The target here is a YhcG N-terminal domain-containing protein from Bacteria, and the binder is a 65-residue minibinder. Nothing below was measured: both the structures and the effect of each sequence change come from computer modelling, so whether any of these designs really binds is unknown.

Target sequence: MSKPASKKKITSPAITKAYPVLLEDIGQLLEAARRSSARAVNALMTATYREIGRRIVEFEQGGKKRAGYGAELLEQLAQDLTAQFGRGFSRRNLQDMRSLYQAFSLEQIWQALSAKSV

Starting design: DEEEEFFEFAREATIFLARLVERAIKEKGGDDDDDRERRRRERRRLLRLALRIVRIIIIFYLDYL

The predicted pose of the binder on its target:
Amino acid sequence: MSKPASKKKITSPAITKAYPVLLEDIGQLLEAARRSSARAVNALMTATYREIGRRIVEFEQGGKKRAGYGAELLEQLAQDLTAQFGRGFSRRNLQDMRSLYQAFSLEQIWQALSAKSV
Amino acid sequence: DEEEEFFEFAREATIFLARLVERAIKEKGGDDDDDRERRRRERRRLLRLALRIVRIIIIFYLDYL
């Protein structure tokens, strides 16, 4: 209530001088939103690639008699995923997704997203 | 412009993945002198993996956005 400064006493040149501050404030807000969105996308894609790695590992383990199947599996999977979803799913990248799963937990990914103020 | 947005995205991806590596190394514990050299080698290994993951994320960015 004590902040209705916009009600009456700013109808004159204060508006002119305040505009560049408003523009800069909105610009900073938009830049912060872009950085936050980029961070969220990065966390989601990291988690997605880790989940792909997990599903590959579990498929290999679920078919336990096919433990040596991994090299042929990744080659076929790379071909099929590339055909369906485009680049980014080479055999080498799928190997890296398995390594990502083995190196990091989902909890670590979400913690790295949510608050790194420390 | 689009080039500046790309570099900002790539920078944020690199920062995020580096942060993820540091948290994982910190959680491993073990902190005597011999463990410090092992942890440094492990950090380098994880950072190399993280950079490869950043490249994959950048491909997603380029194809989606």
């Amino acid at each position: 209530m004590s902040k209705p400064a916009s009600k009456k006493k700013i109808t004159s040149p204060a508006i002119t001088k305040a505009y560049p501050v408003l523009l800069e404030d909105i610009g900073q807000l938009l830049e912060a939103a872009r950085r936050s969105s980029a961070r969220a996308v990065n966390a989601l894609m990291t988690a997605t690639y880790r989940e792909i790695g997990r599903r590959i590992v579990e498929f290999e383990q679920g078919g336990k008699k096919r433990a040596g199947y991994g090299a042929e599996l990744l080659e076929q999977l790379a071909q099929d995923l590339t055909a369906q979803f485009g680049r980014g799913f080479s055999r080498r990248n799928l190997q890296d997704m398995r390594s990502l799963y083995q190196a990091f937990s989902l909890e670590q990914i979400w913690q790295a997203l949510s608050a790194k103020s420390v | 412009d689009e080039e500046e947005e790309f570099f900002e995205f790539a920078r944020e991806a690199t920062i995020f993945l580096a942060r993820l590596v540091e948290r994982a190394i910190k959680e491993k514990g073990g902190d005597d002198d011999d463990d410090r050299e092992r942890r440094r080698r492990e950090r380098r290994r994880l950072l190399r993996l993280a950079l490869r993951i950043v490249r994959i994320i950048i491909i997603f960015y380029l194809d989606y956005l």

The starting design lays two helices against the target. On the first, Phe9 packs on the target's Ala38, Val41 and Asn42, Phe16 sits deeper among Asn42, Ala43, Thr46, Ala112 and Leu113, and Leu20 nestles against Phe104, Gln108, Ile109 and Ala112. On the second, Leu49 and Ile53 line up along the target's Asp96, Ser99 and Leu100, while Ile56, Ile57 and Phe60 cover Met45, Tyr49, Asn93 and Met97. Charge frames this greasy middle: the binder's Glu5, Arg52 and Asp63 form salt bridges with the target's Arg34, Asp96 and Arg87.

It is Phe9Lys, Leu49Met, Ile53Val and Phe60Tyr that are being evaluated first, and the resulting binder is predicted to be a far looser binder of the target than the starting design, which stays the running best. The model no longer settles on a dependable pose, so the new contacts can't be read. Phe9 had packed on the target's Ala38 and Val41, and a charged lysine probably suits that nonpolar patch poorly, though the other three replacements may share the blame.

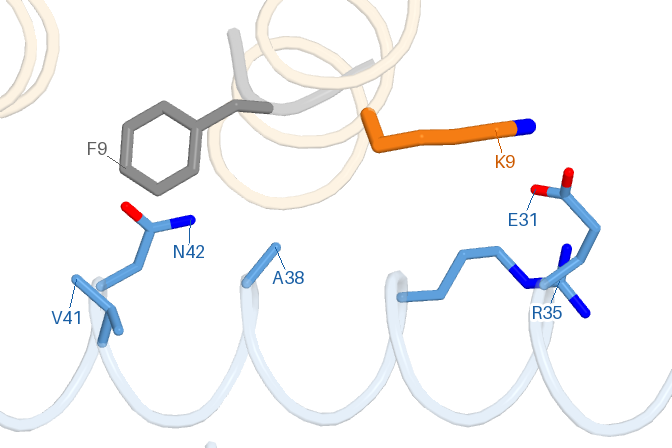
Phe9Lys laid onto the earlier design's pose, with the old side chain in gray, the new one in orange and the target's Glu31, Arg35, Ala38, Val41 and Asn42 in blue. Only one of the repeated predictions is pictured each time, with dashes for its possible hydrogen bonds; the text counts only contacts that most of the models share.

Effect of Leu17Met, Glu27Gln, Leu49Thr and Ile59Ala on target engagement: predicted to be sharply reduced relative to the running best, which stands. Met17 actually packs on the target's Thr46, which Leu17 only grazed, and Gln27 keeps its hydrogen bond to Gln108. Thr49 swaps Asp96 for Phe104 while holding Ser99. Ala59 loses Arg87 and Gly88 altogether, perhaps because its side chain is so small.

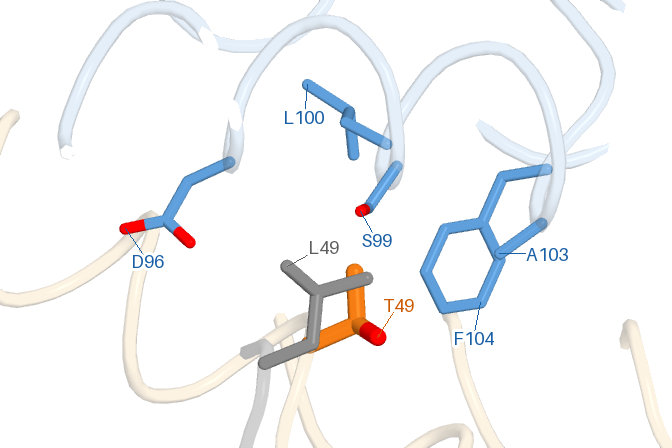
Leu49Thr beside the target's Asp96, Ser99, Leu100, Ala103 and Phe104.

Against the target, the Arg19Tyr, Leu20Met, Glu27Arg and Arg52Ile variant is predicted to perform much worse than the running best, so none of it is kept. Again there is no trustworthy pose to inspect. In the running best, Arg52 pairs with the target's Asp96, Leu20 packs around Phe104 and Ile109, and Glu27 hydrogen-bonds to Gln108. Isoleucine carries no charge to offer Asp96, which may be part of the problem.

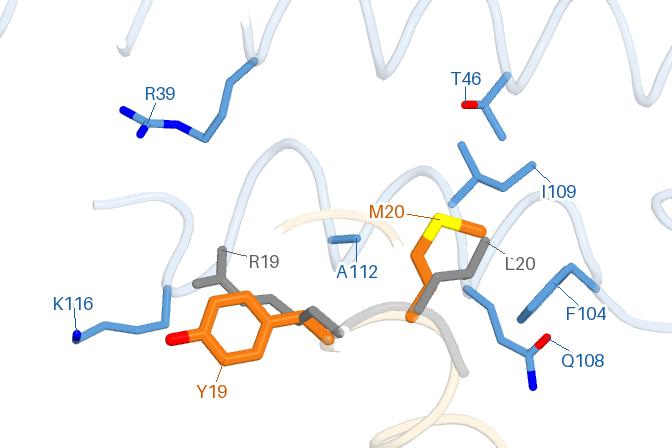
Leu20Met and Arg19Tyr near the target's Arg39, Thr46, Phe104, Gln108, Ile109, Ala112 and Lys116.

The way I see it, Ile56Leu with Ile57Leu is a predicted gain for binding, and both replacements are carried forward into a new running best. Leu56 stays on the target's Tyr49 and Asn93 but trades Met97 for Gly88; Leu57 stays on Met45 and trades Tyr49 for Asn42. Elsewhere, Arg52 now packs on Arg92 and Leu65 on Val41, while Ile53 lets go of Asp96. Isoleucine and leucine are equally greasy and alike in size, so the benefit is probably one of shape. Which of the two matters more can't be told.

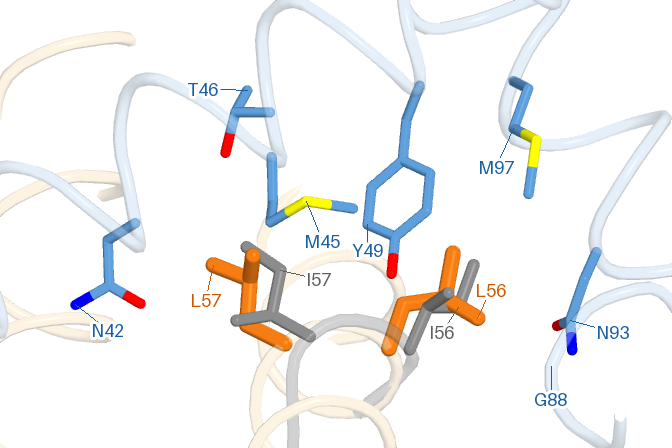
Ile56Leu and Ile57Leu among the target's Asn42, Met45, Thr46, Tyr49, Gly88, Asn93 and Met97.

Leu20Tyr plus Leu56Ile vs. the running best (predicted binding): a large advantage to the running best, which is unchanged. The second replacement restores the original isoleucine, which returns to the target's Met97 and leaves Gly88. Tyr20 keeps all of Leu20's partners and even adds a hydrogen bond to the backbone of Ile109. On paper that looks fine; the contacts don't explain the size of the drop.

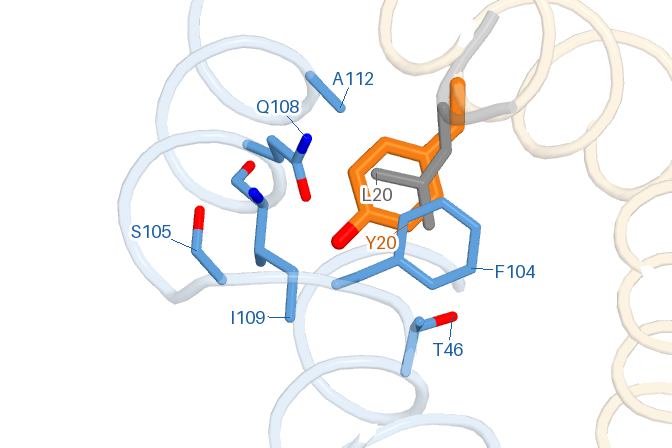
Leu20Tyr against the target's Thr46, Phe104, Ser105, Gln108, Ile109 and Ala112.

After Arg19Tyr, Leu49Phe, Arg52Gln and Phe60Ile, the binder is expected to show a large loss in affinity relative to the running best, which stays put. The model finds no pose it can stand behind. Before the change, Arg19 hydrogen-bonded to the backbone of the target's Lys116, Leu49 packed on Asp96 and Ser99, and Phe60 covered Val41 and Met45. Glutamine is polar but uncharged, so it cannot replace Arg52's salt bridge with Asp96, a plausible contributor.

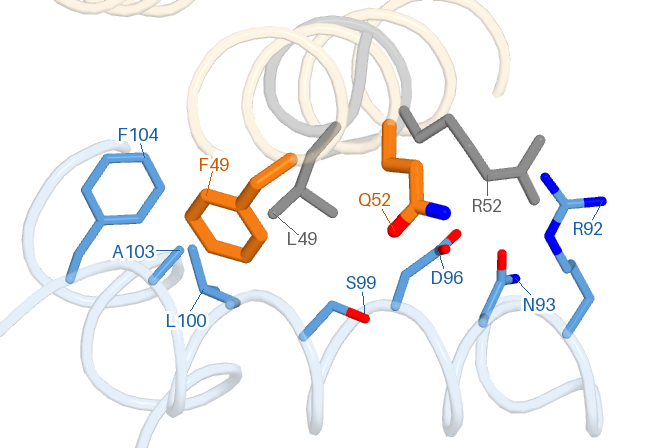
Leu49Phe and Arg52Gln laid onto the earlier design's pose, near the target's Arg92, Asn93, Asp96, Ser99, Leu100, Ala103 and Phe104.

It is Phe9Gly and Leu46Asn that are being evaluated next, and the resulting binder is predicted to be a much looser binder of the target than the running best, which holds. Asn46 still packs on the target's Phe104. Gly9 merely brushes Ala38 and Asn42, as might be expected of a residue with no side chain to fill the space. The binder's Tyr61 picks up Val41 and a hydrogen bond to Asn42, but Leu65 loses Val41.

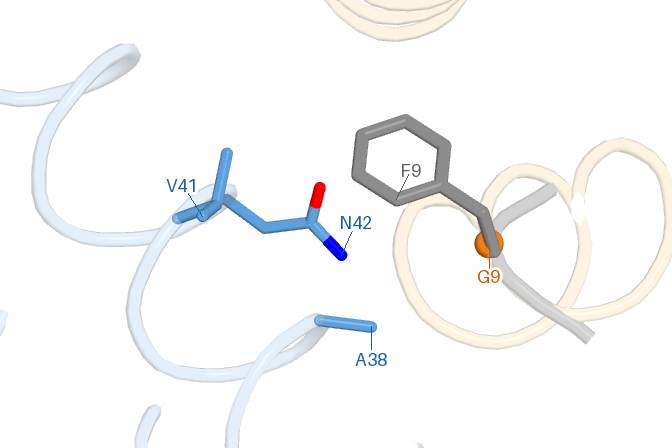
Phe9Gly beside the target's Ala38, Val41 and Asn42.

Effect of Glu5Gln and Leu20Tyr on target engagement: predicted to be greatly reduced relative to the running best, so neither is adopted. Gln5 has no charge for a salt bridge and only skims the target's Arg34. Tyr20 holds Phe104 and Gln108 but gives up Ile109 and Ala112, and the binder's Phe16, Arg19 and Arg23 each lose a contact nearby. The larger, more polar tyrosine may fit less comfortably here, though Gln5 muddies the verdict.

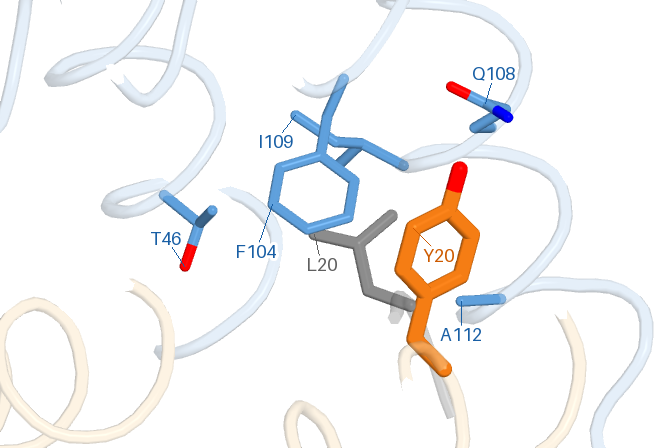
Leu20Tyr against the target's Thr46, Phe104, Gln108, Ile109 and Ala112.

Against the target, the Glu12Tyr, Leu46Lys, Arg52Tyr and Tyr64Phe variant is predicted to perform far worse than the running best, and nothing carries over. No reliable pose emerges. The running best has Glu12 bridged to the target's Arg39, Leu46 on Phe104, Arg52 bridged to Asp96, and Tyr64 hydrogen-bonded to the backbone of Phe85. Tyrosine at 12 and 52 removes both charges that made those bridges, which likely hurts.

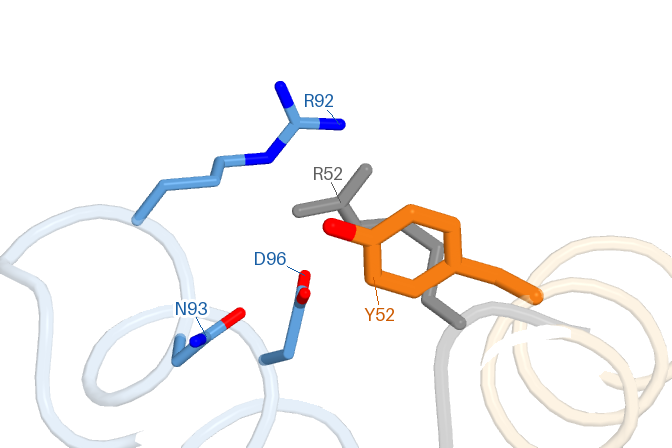
Arg52Tyr laid onto the earlier design's pose, near the target's Arg92, Asn93 and Asp96.

The way I see it, Leu20Arg with Phe60Tyr is a heavy predicted loss for binding, and the running best remains. The pose is again too uncertain to read. Leu20 had packed on the target's Phe104, Ile109 and Ala112, mostly nonpolar company in which a charged arginine is probably unwelcome. Phe60, on Val41 and Met45, changes at the same time, so the fault can't be pinned on either.

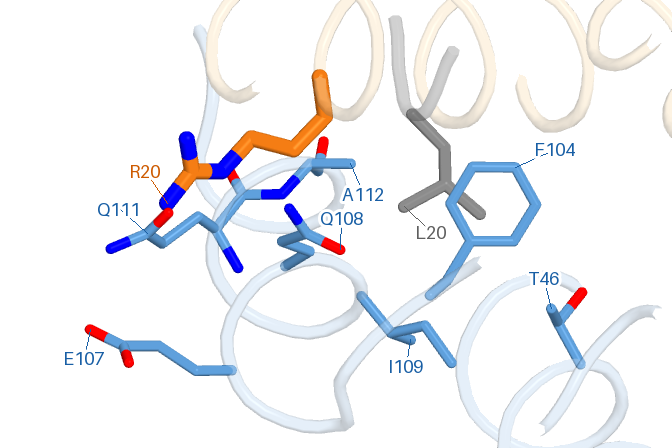
Leu20Arg laid onto the earlier design's pose, near the target's Thr46, Phe104, Glu107, Gln108, Ile109, Gln111 and Ala112.

Phe9Leu, Arg19Lys, Ala24Leu and Tyr64Arg vs. the running best (predicted binding): a large advantage to the running best, which is retained. Leu9 keeps the target's Ala38 but drops Val41 and Asn42, perhaps because it is smaller than phenylalanine. Lys19 hardly reaches Lys116, and Arg64 finds no lasting partner. Leu24 still packs on Phe104, and Leu56 regains Met97.

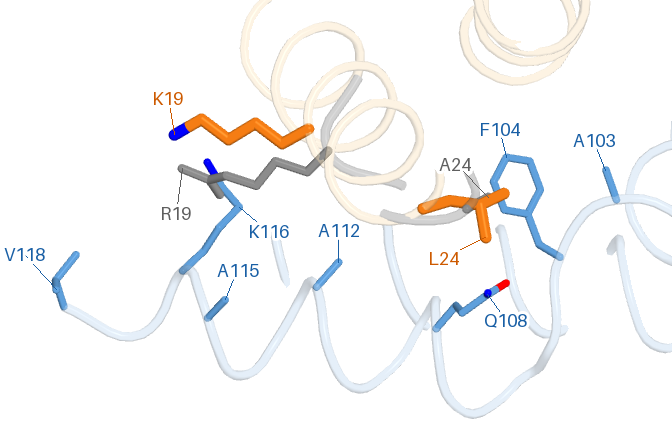
Arg19Lys and Ala24Leu near the target's Ala103, Phe104, Gln108, Ala112, Ala115, Lys116 and Val118.

After Ile15Glu, Arg19Thr, Glu37Arg and Ile59Leu, the binder is expected to show a gain in affinity over the running best, and all four replacements are carried forward. Thr19 still packs on the target's Ala112 and now hydrogen-bonds to the backbone of Val118 instead of Lys116. Glu15 just grazes Ser117, Leu59 stays on Arg87, and residue 37 touches nothing before or after. Phe16 also reaches Arg39. Threonine, small and polar, may do arginine's job here with less bulk and no charge, but the gain belongs to the set.

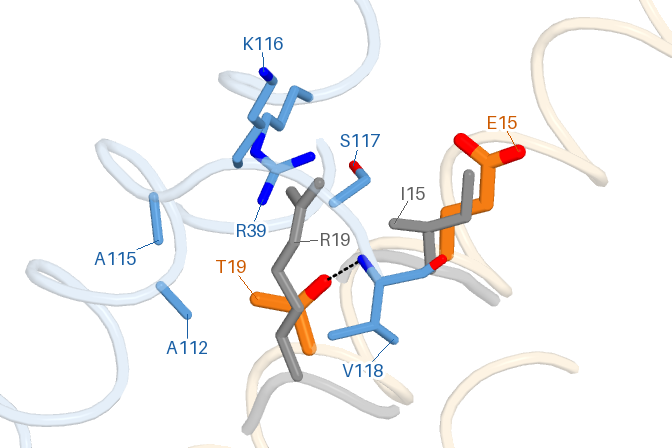
Arg19Thr and Ile15Glu near the target's Arg39, Ala112, Ala115, Lys116, Ser117 and Val118.

It is Phe16Asn and Glu22Tyr that are being evaluated now, and the resulting binder is predicted to be a far looser binder of the target than the running best, which is kept. Asn16 holds only Leu113, abandoning the target's Arg39, Asn42, Ala43, Thr46 and Ala112. Tyr22 loses Val118. Glu15 gains a salt bridge with Lys116, evidently not enough. A small polar side chain probably can't fill the space Phe16 occupied.

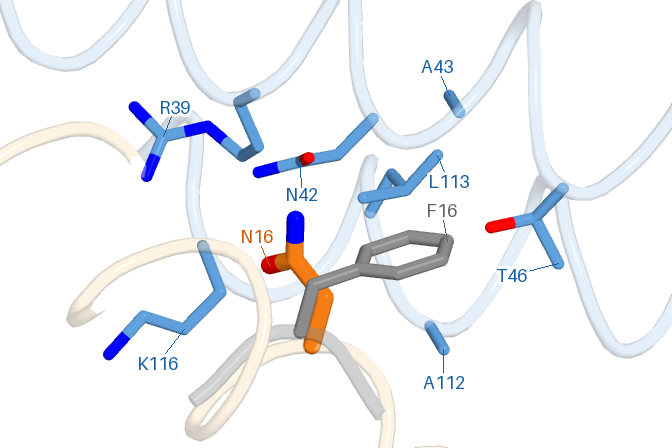
Phe16Asn among the target's Arg39, Asn42, Ala43, Thr46, Ala112, Leu113 and Lys116.

Effect of Glu12Ile, Glu15Leu, Arg52Ser and Asp63Asn on target engagement: predicted to be severely reduced relative to the running best, which survives intact. The model commits to no pose. Arg52 and Asp63 had formed salt bridges with the target's Asp96 and Arg87, and Glu12 had packed on Arg35 and Ala38. All four replacements strip a charge from the binder, a likely handicap beside so many charged target residues.

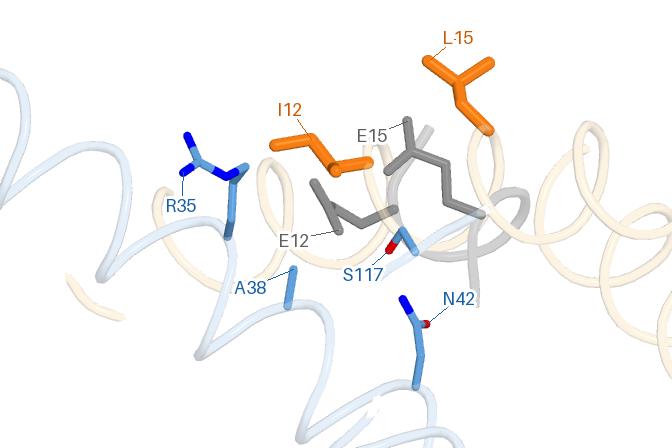
Glu12Ile and Glu15Leu laid onto the earlier design's pose, near the target's Arg35, Ala38, Asn42 and Ser117.

Against the target, the Phe9Ile, Phe16Tyr, Leu20Asn and Leu62Tyr variant is predicted to perform much worse than the running best, so all four are dropped. Ile9 shifts to the target's Arg35 and Arg39, Tyr16 retreats to Gln111 and Ala112, and Asn20 keeps only Phe104. Polar groups at 16 and 20 probably sit less well in this greasy stretch. Tyr62 makes no lasting contact.

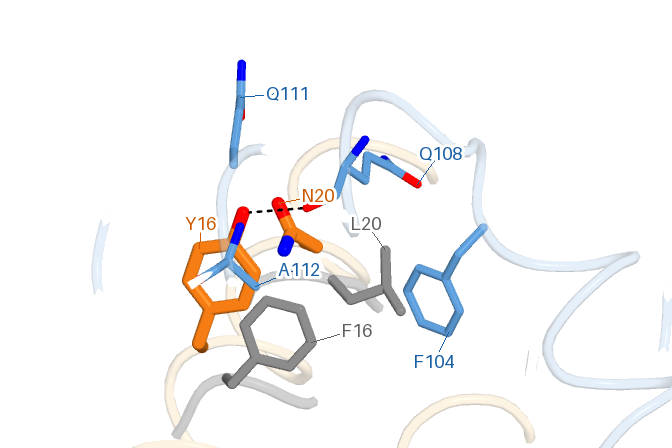
Phe16Tyr and Leu20Asn, with the old binder laid onto the new pose, near the target's Phe104, Gln108, Gln111 and Ala112.

The way I see it, Leu20Phe with Leu65Val is a large predicted loss for binding, and the running best is untouched. Phe20 keeps every partner of Leu20 and adds the target's Thr46, while Glu5 and Glu12 gain salt bridges with Arg34 and Arg39. Against that, Val65 loses Val41, Phe16 loses Leu113 and Arg23 loses Ala115. These contacts don't account for so large a drop.

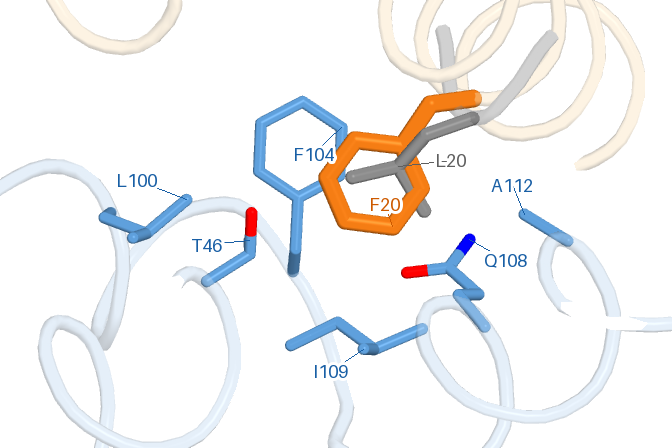
Leu20Phe against the target's Thr46, Leu100, Phe104, Gln108, Ile109 and Ala112.

Phe9His, Arg52Trp, Leu59Ser and Asp63Leu vs. the running best (predicted binding): a large advantage to the running best, which stays. No pose is convincing enough to describe. The replacements remove Phe9 from the target's Ala38 and Val41, Leu59 from Arg87, and both the Arg52–Asp96 and Asp63–Arg87 salt bridges. Neither tryptophan nor leucine can restore those charge pairs, which may weigh heavily.

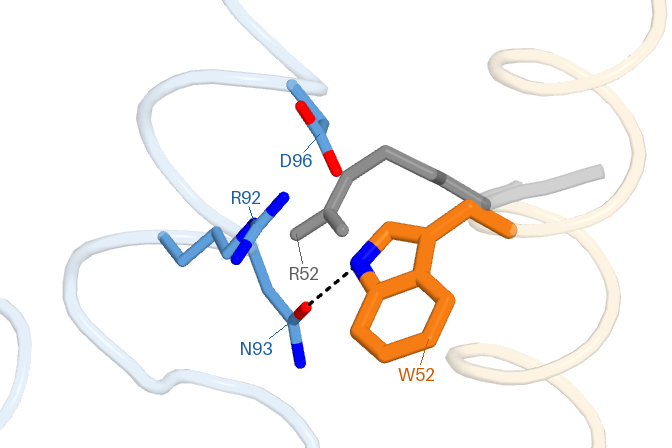
Arg52Trp near the target's Arg92, Asn93 and Asp96.

After Tyr64His and Leu65Lys, the binder is expected to show rough parity in affinity with the running best, which is kept as it was. His64 loses the hydrogen bond to the backbone of the target's Phe85, Lys65 loses Val41, and Asp63 stops packing on Arg87. That these losses cost so little suggests the binder's tail contributes only modestly.

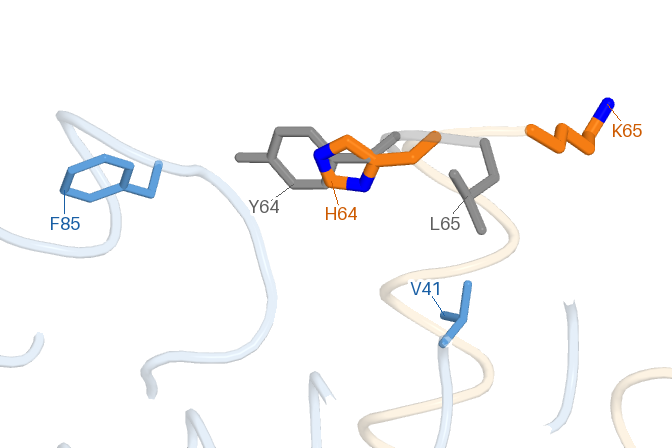
Tyr64His and Leu65Lys near the target's Val41 and Phe85.

The overall best is therefore the design carrying Ile56Leu and Ile57Leu together with Ile15Glu, Arg19Thr, Glu37Arg and Ile59Leu, predicted to bind better than the start.

Final design: DEEEEFFEFAREATEFLATLVERAIKEKGGDDDDDRRRRRRERRRLLRLALRIVRLLILFYLDYL

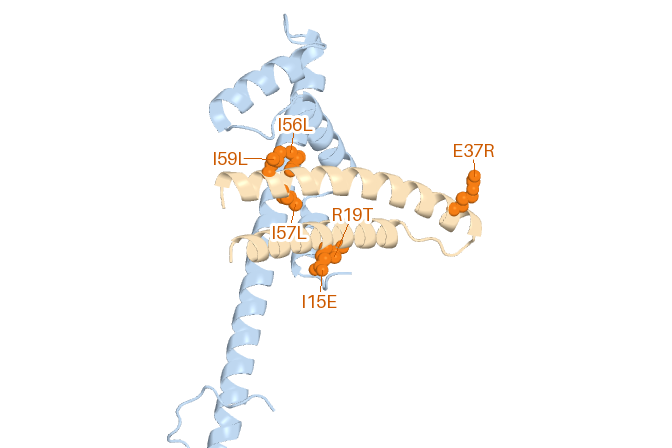
The whole final complex, with the target in pale blue, the binder in pale orange and the side chains that differ from the start as orange spheres.

What does this target want from a binder? The predictions favor a greasy core on the first helix: phenylalanine at 9 and 16, leucine at 20. Every substitute tried at these positions, whether polar, charged or merely a different hydrophobic, belongs to a variant predicted to be far worse. Each came with company, so the blame is shared, and position 20 carries a caution: tyrosine and phenylalanine could keep its contacts and still sit in losing variants.

On the second helix, the predictions favor leucine at 46, 49, 56 and 57 and phenylalanine at 60. Leucines at 56 and 57 arrived together in a gain, so their separate worth is open. Leucine at 59 also came with a gain, whereas alanine and serine there came with losses.

Around that core, charge should complement the target: arginine at 52 for Asp96, aspartate at 63 for Arg87, glutamate at 12 near Arg35 and Arg39. Uncharged replacements at all three appear only in losing variants, though never alone. At 19, threonine came with a gain, and tyrosine and lysine with losses. The tail at 64 and 65 looks more forgiving, since histidine and lysine there together changed little.

The things to avoid, then, are charged or polar side chains in the greasy core, uncharged ones where a salt bridge is on offer, and trust in contacts alone, since some variants kept or gained them and were still predicted to bind far worse.